# Fitting an antibody to a KOW domain-containing protein

How can an antibody grip a surface that mixes greasy side chains, charges of both signs and exposed backbone? Each needs a different partner, and burying a polar group without one is costly. Here that surface belongs to a KOW domain-containing protein from Alicyclobacillus, and the binder is an antibody Fv. All structures and binding outcomes below come from computation, not experiment.

Target: MSKLPTLPEVGRVVEVTRGRDRGMVAVVVRQEADRFVYVADGFKRTALRPKKKNVLHVRSTSHFSKAVLDEVSVGSRGADVVLRDAVNAYNASHKAMNVGDQEGVEPSGQR

Starting binder: VH: QVQLVQSGAEVKKPGASVKVSCKASGYTYGNNLMSWVRQAPGQGLEWMGWILTKSGRTSYNQKLQGRVTMTTDTSTSTAYMELRSLRSDDTAVYYCARRENFPEAEKLYWGQGTLVTVSS VL: DIVMTQSPDSLAVSLGERATINCKSSQSLYDSSLNILKLTWYQQKPGQPPKLLIYWASTRASGVPDRFSGSGSGTDFTLTISSLQAEDVAVYYCQSLYGYPFTFGQGTKLEIK

Modelled complex:
Amino acid sequence: MSKLPTLPEVGRVVEVTRGRDRGMVAVVVRQEADRFVYVADGFKRTALRPKKKNVLHVRSTSHFSKAVLDEVSVGSRGADVVLRDAVNAYNASHKAMNVGDQEGVEPSGQR
Amino acid sequence: QVQLVQSGAEVKKPGASVKVSCKASGYTYGNNLMSWVRQAPGQGLEWMGWILTKSGRTSYNQKLQGRVTMTTDTSTSTAYMELRSLRSDDTAVYYCARRENFPEAEKLYWGQGTLVTVSS
Amino acid sequence: DIVMTQSPDSLAVSLGERATINCKSSQSLYDSSLNILKLTWYQQKPGQPPKLLIYWASTRASGVPDRFSGSGSGTDFTLTISSLQAEDVAVYYCQSLYGYPFTFGQGTKLEIK
Repeated sequence: MSKLPTLPEVGRVVEVTRGRDRGMVAVVVRQEADRFVYVADGFKRTALRPKKKNVLHVRSTSHFSKAVLDEVSVGSRGADVVLRDAVNAYNASHKAMNVGDQEGVEPSGQR
Repeated sequence: QVQLVQSGAEVKKPGASVKVSCKASGYTYGNNLMSWVRQAPGQGLEWMGWILTKSGRTSYNQKLQGRVTMTTDTSTSTAYMELRSLRSDDTAVYYCARRENFPEAEKLYWGQGTLVTVSS
Repeated sequence: DIVMTQSPDSLAVSLGERATINCKSSQSLYDSSLNILKLTWYQQKPGQPPKLLIYWASTRASGVPDRFSGSGSGTDFTLTISSLQAEDVAVYYCQSLYGYPFTFGQGTKLEIK
């Protein structure tokens, strides 16, 4: 019996790895059964109209948004604002990490 | 099975404070919206406020005018509601209630209620 | 504060018949940013805590029998029990979740005729 990946928790930043939305950075807003998550970014996919994704079609990141977890838990009107903030924070951290860590080149000399 | 077990009945005098506990079991104590609702004898329901059970964020009914404080202790999976400067019209059954997280609020779990009697 | 007014205050309905409970809010409960109606229905039996029946005006909570339905728009809401059962004897409350505070209606007592 094959194992599925661990289901990302609500508030976890993920990257979509398949389909039309491939490359989309989003946040888990709901889990369903052991196979699906619902993701939103506060732009294209809002908190109320998240996109259902098979757990195999997303990649969990190390970034977790407590603000998204809280606002989704409350059901507040501010949920899309905190979703956008979480995605932006991830992109800022991920870009800084990629420049300094991933390429092994002289980052300051390159750009 | 999800259970919310509240502390026992209390008798208080006007001006005192009461602190009601709500211990959760049967699930992982996460960042859920825990509401407090009260019901005076023979009367309807009154929303008092909520607390997010891990982050500790709160929202209170303005009618209570700062007399209420809600807290949570994640190490014991217990939420608390303290009501200060008690008056006779604070006599009620006090309930805690845990809701499933937005956007799907399919289930709501209630504590058994705590009778608080305020009499001189 | 939003005022929630239920009608009737009490009603008696024969077993198997339809029961209708109304709830009116002093302002619209439609949340345009979320595109939902923030109206909730509860059932409460004597000596028991309330039980969630309906959320978002018309969505049944998990485990609620199909005979319960909710409808409405804006400020006028209805809870319907299509075929009354003995276990449906209770007080029913609507609640606004639009803004703060989260106001309850005064309750409607449902009895067997």

Numbering runs sequentially along each chain. Each step mutates the incumbent, the best design so far. The starting design has no reliably predicted pose.

## Loops of both chains

Step 1. What do heavy-chain R57H (CDR-H2) and light-chain S33G (CDR-L1) and Y98N (CDR-L3) do?

Result: Predicted affinity is lower. The mutations trim side chains and largely remove a positive charge, but neither design docks convincingly, so contacts cannot explain the drop.

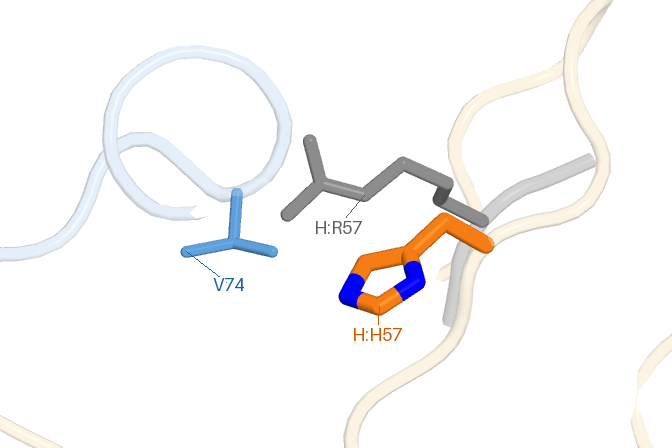
Heavy-chain R57H near target Val74, with the old binder laid onto the new pose, the old side chain gray, the new one orange and target residues blue. Each close-up shows one of several predicted models, with close polar atoms joined by dashes; the text counts only contacts that most of the models share.

Step 2. What about heavy-chain F102T (CDR-H3) with light-chain N35Y (CDR-L1) and W56V (CDR-L2)?

Result: The modelled interaction gets weaker. Two aromatic rings go and one arrives, with the binder's placement still uncertain.

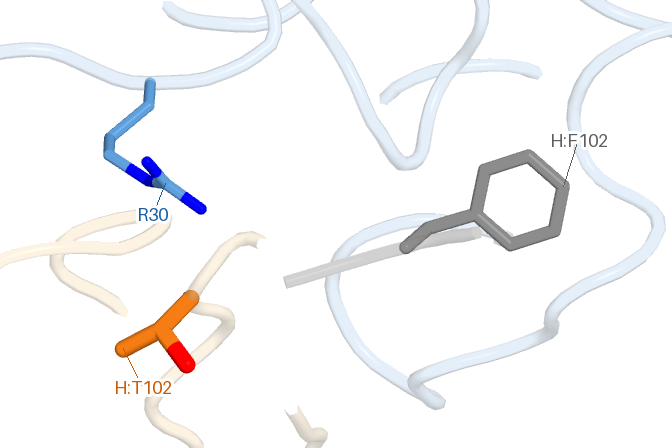
Heavy-chain F102T near target Arg30, with the old binder laid onto the new pose.

Step 3. How do heavy-chain L33E (CDR-H1) and F102Y fare with L34Y and N35D in light-chain CDR-L1?

Result: The set is predicted to be deleterious. It adds two acids and two hydroxyls, and again there is no dependable pose to interpret.

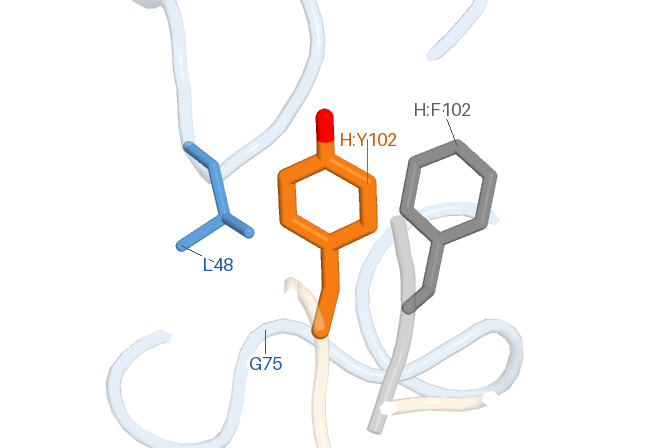
Heavy-chain F102Y near target Leu48 and Gly75, with the old binder laid onto the new pose.

## CDR-H3 and its neighbours

Step 4. What follows from heavy-chain N101F and P103F, both in CDR-H3, plus light-chain Y98I?

Result: The modelled interface improves greatly, and this design becomes the incumbent. A definite pose emerges. Heavy-chain Phe101 rests against target Val29, Arg30, Pro50 and Val72, and heavy-chain Phe103 against target Ala47, Leu48, Gly75 and Ala79. Light-chain Ile98 makes no lasting contact. The rings plausibly help by covering nonpolar surface, though no mutation is tested alone.

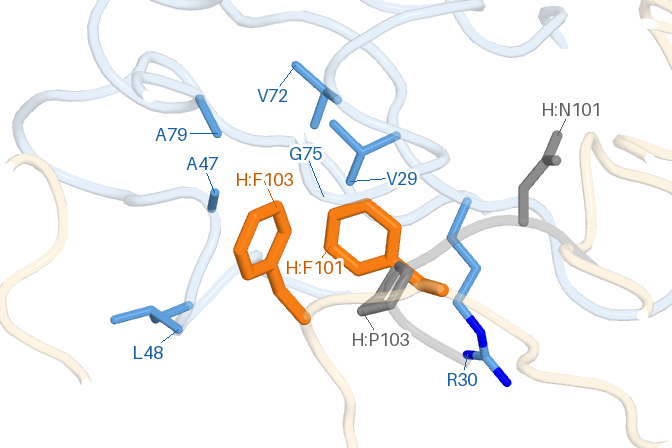
Heavy-chain P103F and N101F among target Val29, Arg30, Ala47, Leu48, Val72, Gly75 and Ala79.

Step 5. What happens with heavy-chain S55F (CDR-H2) and F102Y and light-chain I36F (CDR-L1)?

Result: Predicted affinity is far lower, and the pose becomes uncertain. In the incumbent, heavy-chain Ser55 touches target Leu69 and hydrogen-bonds to target Asp70, a bond phenylalanine's side chain cannot make. Heavy-chain Phe102 lies on target Val74 and Gly75, and light-chain Ile36 on target Leu48. Extra bulk may crowd these sites.

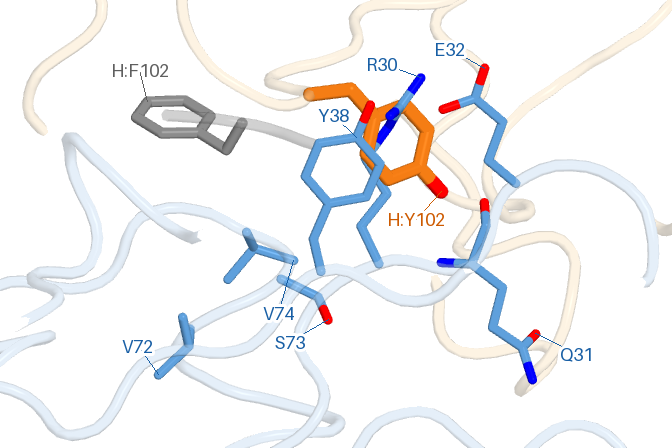
Heavy-chain F102Y near target Val72, Ser73 and Val74, with the variant laid onto the earlier pose.

Step 6. How does the model treat heavy-chain F101N and F102Y with light-chain L34D?

Result: The modelled interaction gets much weaker. Heavy-chain Asn101 only grazes target Val72, and light-chain Asp34 gives up most of leucine's contact with target Leu48, a poor partner for a charge. Heavy-chain Tyr102 meets target Leu48, Val72 and Gly75, with a backbone hydrogen bond to Val72, but heavy-chain Glu100 stops packing against target Arg30. Lost packing may outweigh the new bonds.

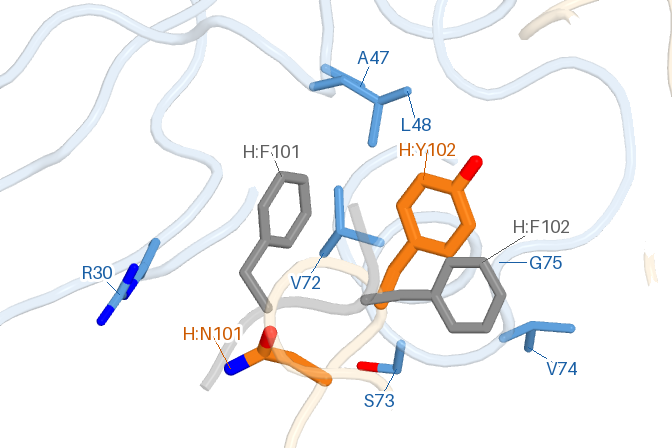
Heavy-chain F102Y and F101N near target Arg30, Leu48, Val72 and Gly75.

## CDR-H1 and the surrounding loops

Step 7. What do heavy-chain Y29L and N31L (CDR-H1) and L52M (CDR-H2) do?

Result: They are predicted to be strongly deleterious, leaving no reliable pose. The incumbent's heavy-chain Asn31 hydrogen-bonds to target Ser73 and the Leu69 backbone, which a leucine side chain cannot do. Heavy-chain Tyr29 on target Gln31 and heavy-chain Leu52 on target Ser73 and Val74 also change, so the cause is uncertain.

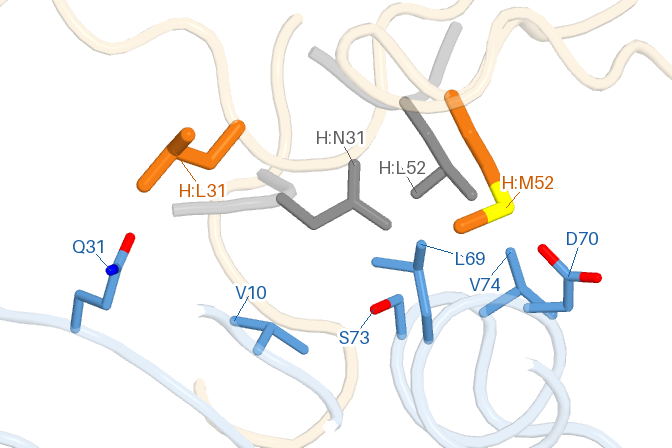
Heavy-chain L52M and N31L near target Val10, Leu69, Ser73 and Val74.

Step 8. What comes of heavy-chain L33Y and F103Y with D31E and S32N in light-chain CDR-L1?

Result: The modelled interface deteriorates sharply and no longer settles into a clear pose. Of the replaced residues, only heavy-chain Phe103 makes substantial contact. Its nonpolar surroundings may disfavor a hydroxyl, or tyrosine may be too large at heavy-chain 33, beside target Ser73 and Val74.

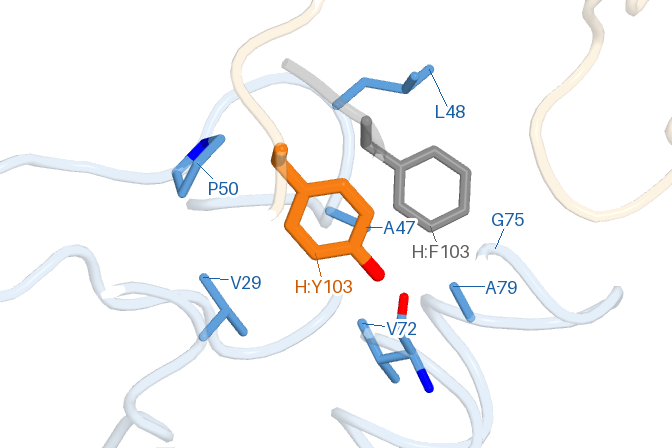
Heavy-chain F103Y near target Ala47, Leu48, Gly75 and Ala79, with the variant laid onto the earlier pose.

Step 9. What about heavy-chain G30D (CDR-H1), E100D and F101R (CDR-H3), with light-chain S32Y?

Result: Predicted affinity is much lower. None of the new residues holds a contact. Heavy-chain Gly30's backbone hydrogen bond to target Gln31 disappears, as do heavy-chain Glu100's salt bridge to target Arg30 and the packing of heavy-chain Phe101. Aspartate may be too short for the bridge, and the new arginine may repel target Arg30.

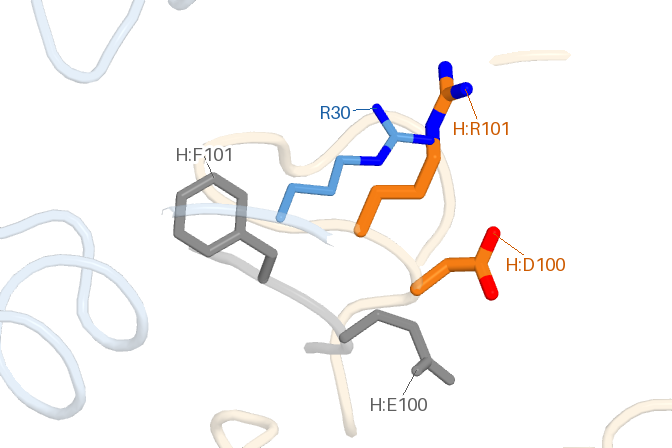
Heavy-chain F101R and E100D near target Arg30, with the old binder laid onto the new pose.

## CDR-H2 and CDR-L1

Step 10. How do heavy-chain G30N and R57Q fare with S32F and K38R in light-chain CDR-L1?

Result: The modelled interaction gets far weaker, and the pose is unresolved. In the incumbent, heavy-chain Arg57 lies against target Asp70, and light-chain Lys38 hydrogen-bonds to the target Gly75 backbone. Heavy-chain Gly30 is replaced again, hinting that its backbone bond leaves little room for a side chain.

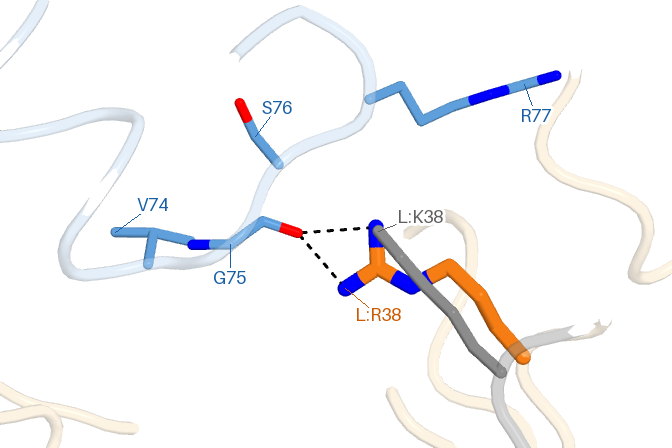
Light-chain K38R near target Val74, Gly75, Ser76 and Arg77.

Step 11. What follows from heavy-chain R57Y and F101N with light-chain D31E and K38R?

Result: Predicted affinity is higher, and this design becomes the incumbent. Heavy-chain Tyr57 keeps arginine's contact with target Asp70 and adds target Val74. Light-chain Glu31, longer than aspartate, now packs against target Arg77 and hydrogen-bonds to the Gly78 backbone. Light-chain Arg38 retains the bond to target Gly75.

Heavy-chain Asn101 trades broad packing for contact with target Ser73 and a hydrogen bond to the Val29 backbone, while heavy-chain Phe102 gains a backbone-to-backbone bond with target Ser73. F101N, D31E and K38R each appeared in a losing set, so accompanying mutations evidently matter.

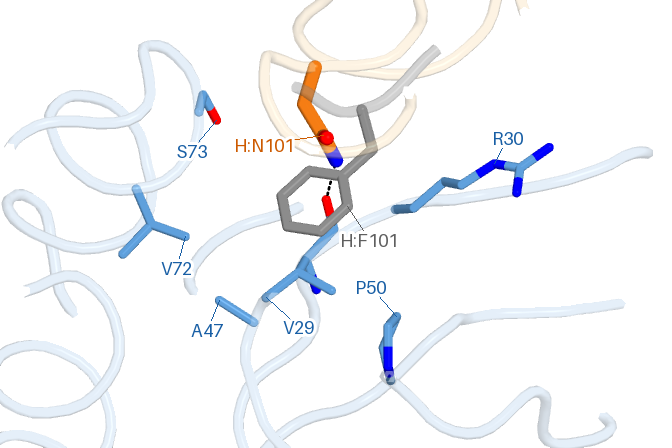
Heavy-chain F101N near target Val29, Arg30, Pro50, Val72 and Ser73.

## Around target Arg30 and Val74

Step 12. What happens with heavy-chain E100Q and F102L and light-chain W56F?

Result: The combination is predicted to be highly deleterious, with no trustworthy pose. Glutamine lacks the charge to pair with target Arg30. Smaller side chains may also cover less of target Val74 and Gly75 (from heavy-chain 102) and Leu48 (from light-chain 56).

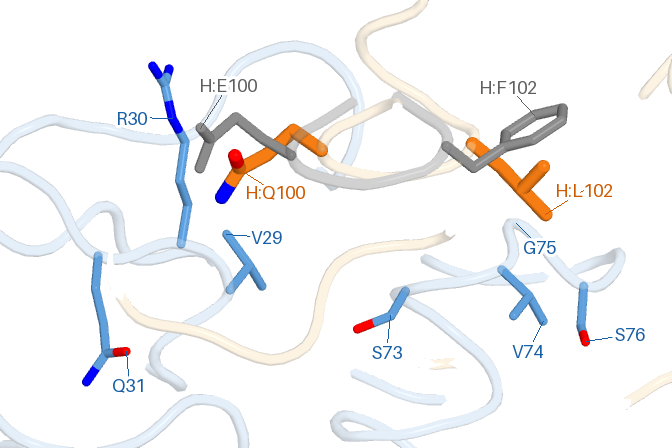
Heavy-chain F102L and E100Q near target Arg30, Ser73, Val74 and Gly75, with the variant laid onto the earlier pose.

Step 13. What do heavy-chain Y57R and F102Y do with light-chain Y30L (CDR-L1) and I98Y?

Result: The modelled interface deteriorates greatly. Heavy-chain Arg57 forms salt bridges with target Asp70 and Glu71 but leaves Val74. Heavy-chain Tyr102 loses target Gly75, light-chain Tyr98 only brushes target Arg77 where isoleucine packed, and light-chain 30 stays out of contact. Heavy-chain Glu100's bridge to target Arg30 also breaks. The new charge pairs apparently cannot repay these losses.

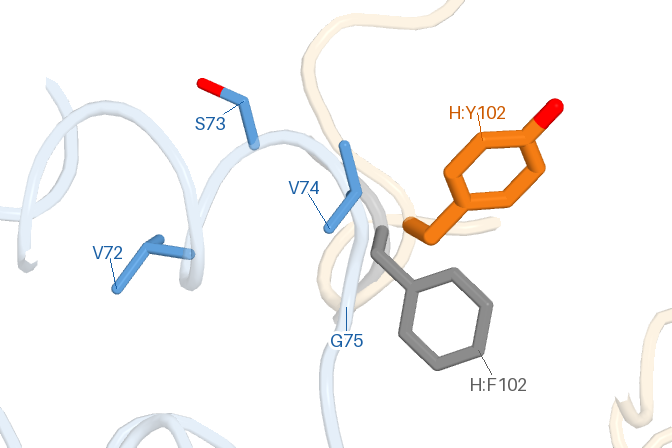
Heavy-chain F102Y near target Val72, Ser73, Val74 and Gly75.

Step 14. What about heavy-chain E100Q, F102Y and F103Y with light-chain Y100P (CDR-L3)?

Result: The modelled interaction gets weaker. Both tyrosines preserve the phenylalanines' contacts, and proline gives up only a faint touch on target Val74. Heavy-chain Gln100 exchanges the salt bridge to target Arg30 for a hydrogen bond to the Gln31 backbone, while heavy-chain Tyr29 and Gly30 lose contacts. Those losses may explain the decline.

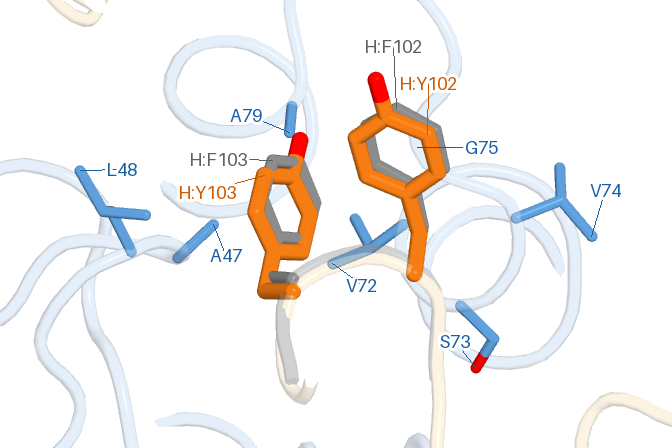
Heavy-chain F103Y and F102Y near target Ala47, Leu48, Val72, Val74 and Gly75.

Step 15. How do heavy-chain G30H and L52M fare with light-chain E31D?

Result: Predicted affinity is far lower, and the pose is again uncertain. Histidine may crowd the backbone bond to target Gln31, methionine may fit target Asp70, Ser73 and Val74 less well, and aspartate may fall short of target Arg77 and Gly78.

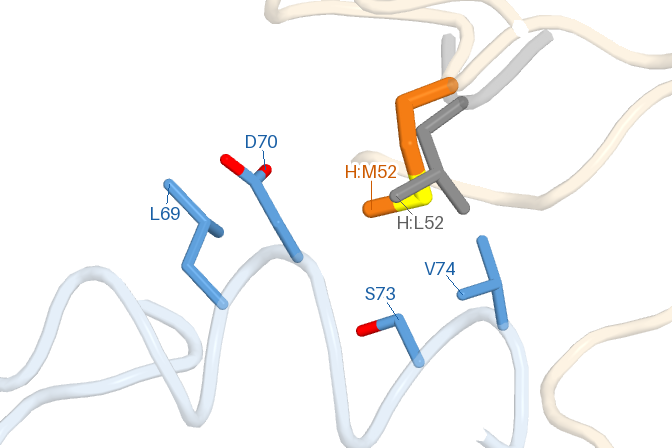
Heavy-chain L52M near target Leu69, Asp70, Ser73 and Val74, with the variant laid onto the earlier pose.

## What this target wants

The best design comes from step 11, with a confidently modelled interface and far higher predicted affinity than the start. It carries heavy-chain R57Y and P103F and light-chain D31E, K38R and Y98I.

Best design: VH: QVQLVQSGAEVKKPGASVKVSCKASGYTYGNNLMSWVRQAPGQGLEWMGWILTKSGYTSYNQKLQGRVTMTTDTSTSTAYMELRSLRSDDTAVYYCARRENFFEAEKLYWGQGTLVTVSS VL: DIVMTQSPDSLAVSLGERATINCKSSQSLYESSLNILRLTWYQQKPGQPPKLLIYWASTRASGVPDRFSGSGSGTDFTLTISSLQAEDVAVYYCQSLIGYPFTFGQGTKLEIK

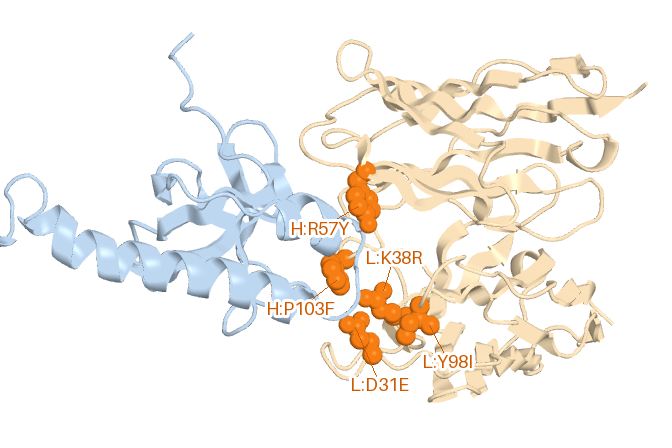
The whole final complex, with the target pale blue, the binder pale orange and side chains that differ from the start as orange spheres.

The predictions favor a nonpolar core: heavy-chain Phe103 against target Ala47, Leu48, Val72, Gly75 and Ala79, and heavy-chain Phe102, Leu52 and Tyr57 around target Val74. Light-chain Ile36 and Trp56 cover target Leu48.

Around that core, they favor polar side chains with enough reach. Heavy-chain Glu100 and Glu104 pair with target Arg30, heavy-chain Lys54 with target Glu9, and heavy-chain Ser55 with target Asp70. Heavy-chain Asn31 and Asn101 and light-chain Glu31 and Arg38 bond to target backbone, although phenylalanine is also accommodated at heavy-chain 101.

In the heavy chain, the predictions argue against replacing Gly30, shortening or neutralizing Glu100, methionine at 52 and tyrosine at 102 or 103. Every set containing one of these fared worse, but since mutations always came in groups, each warning remains an inference.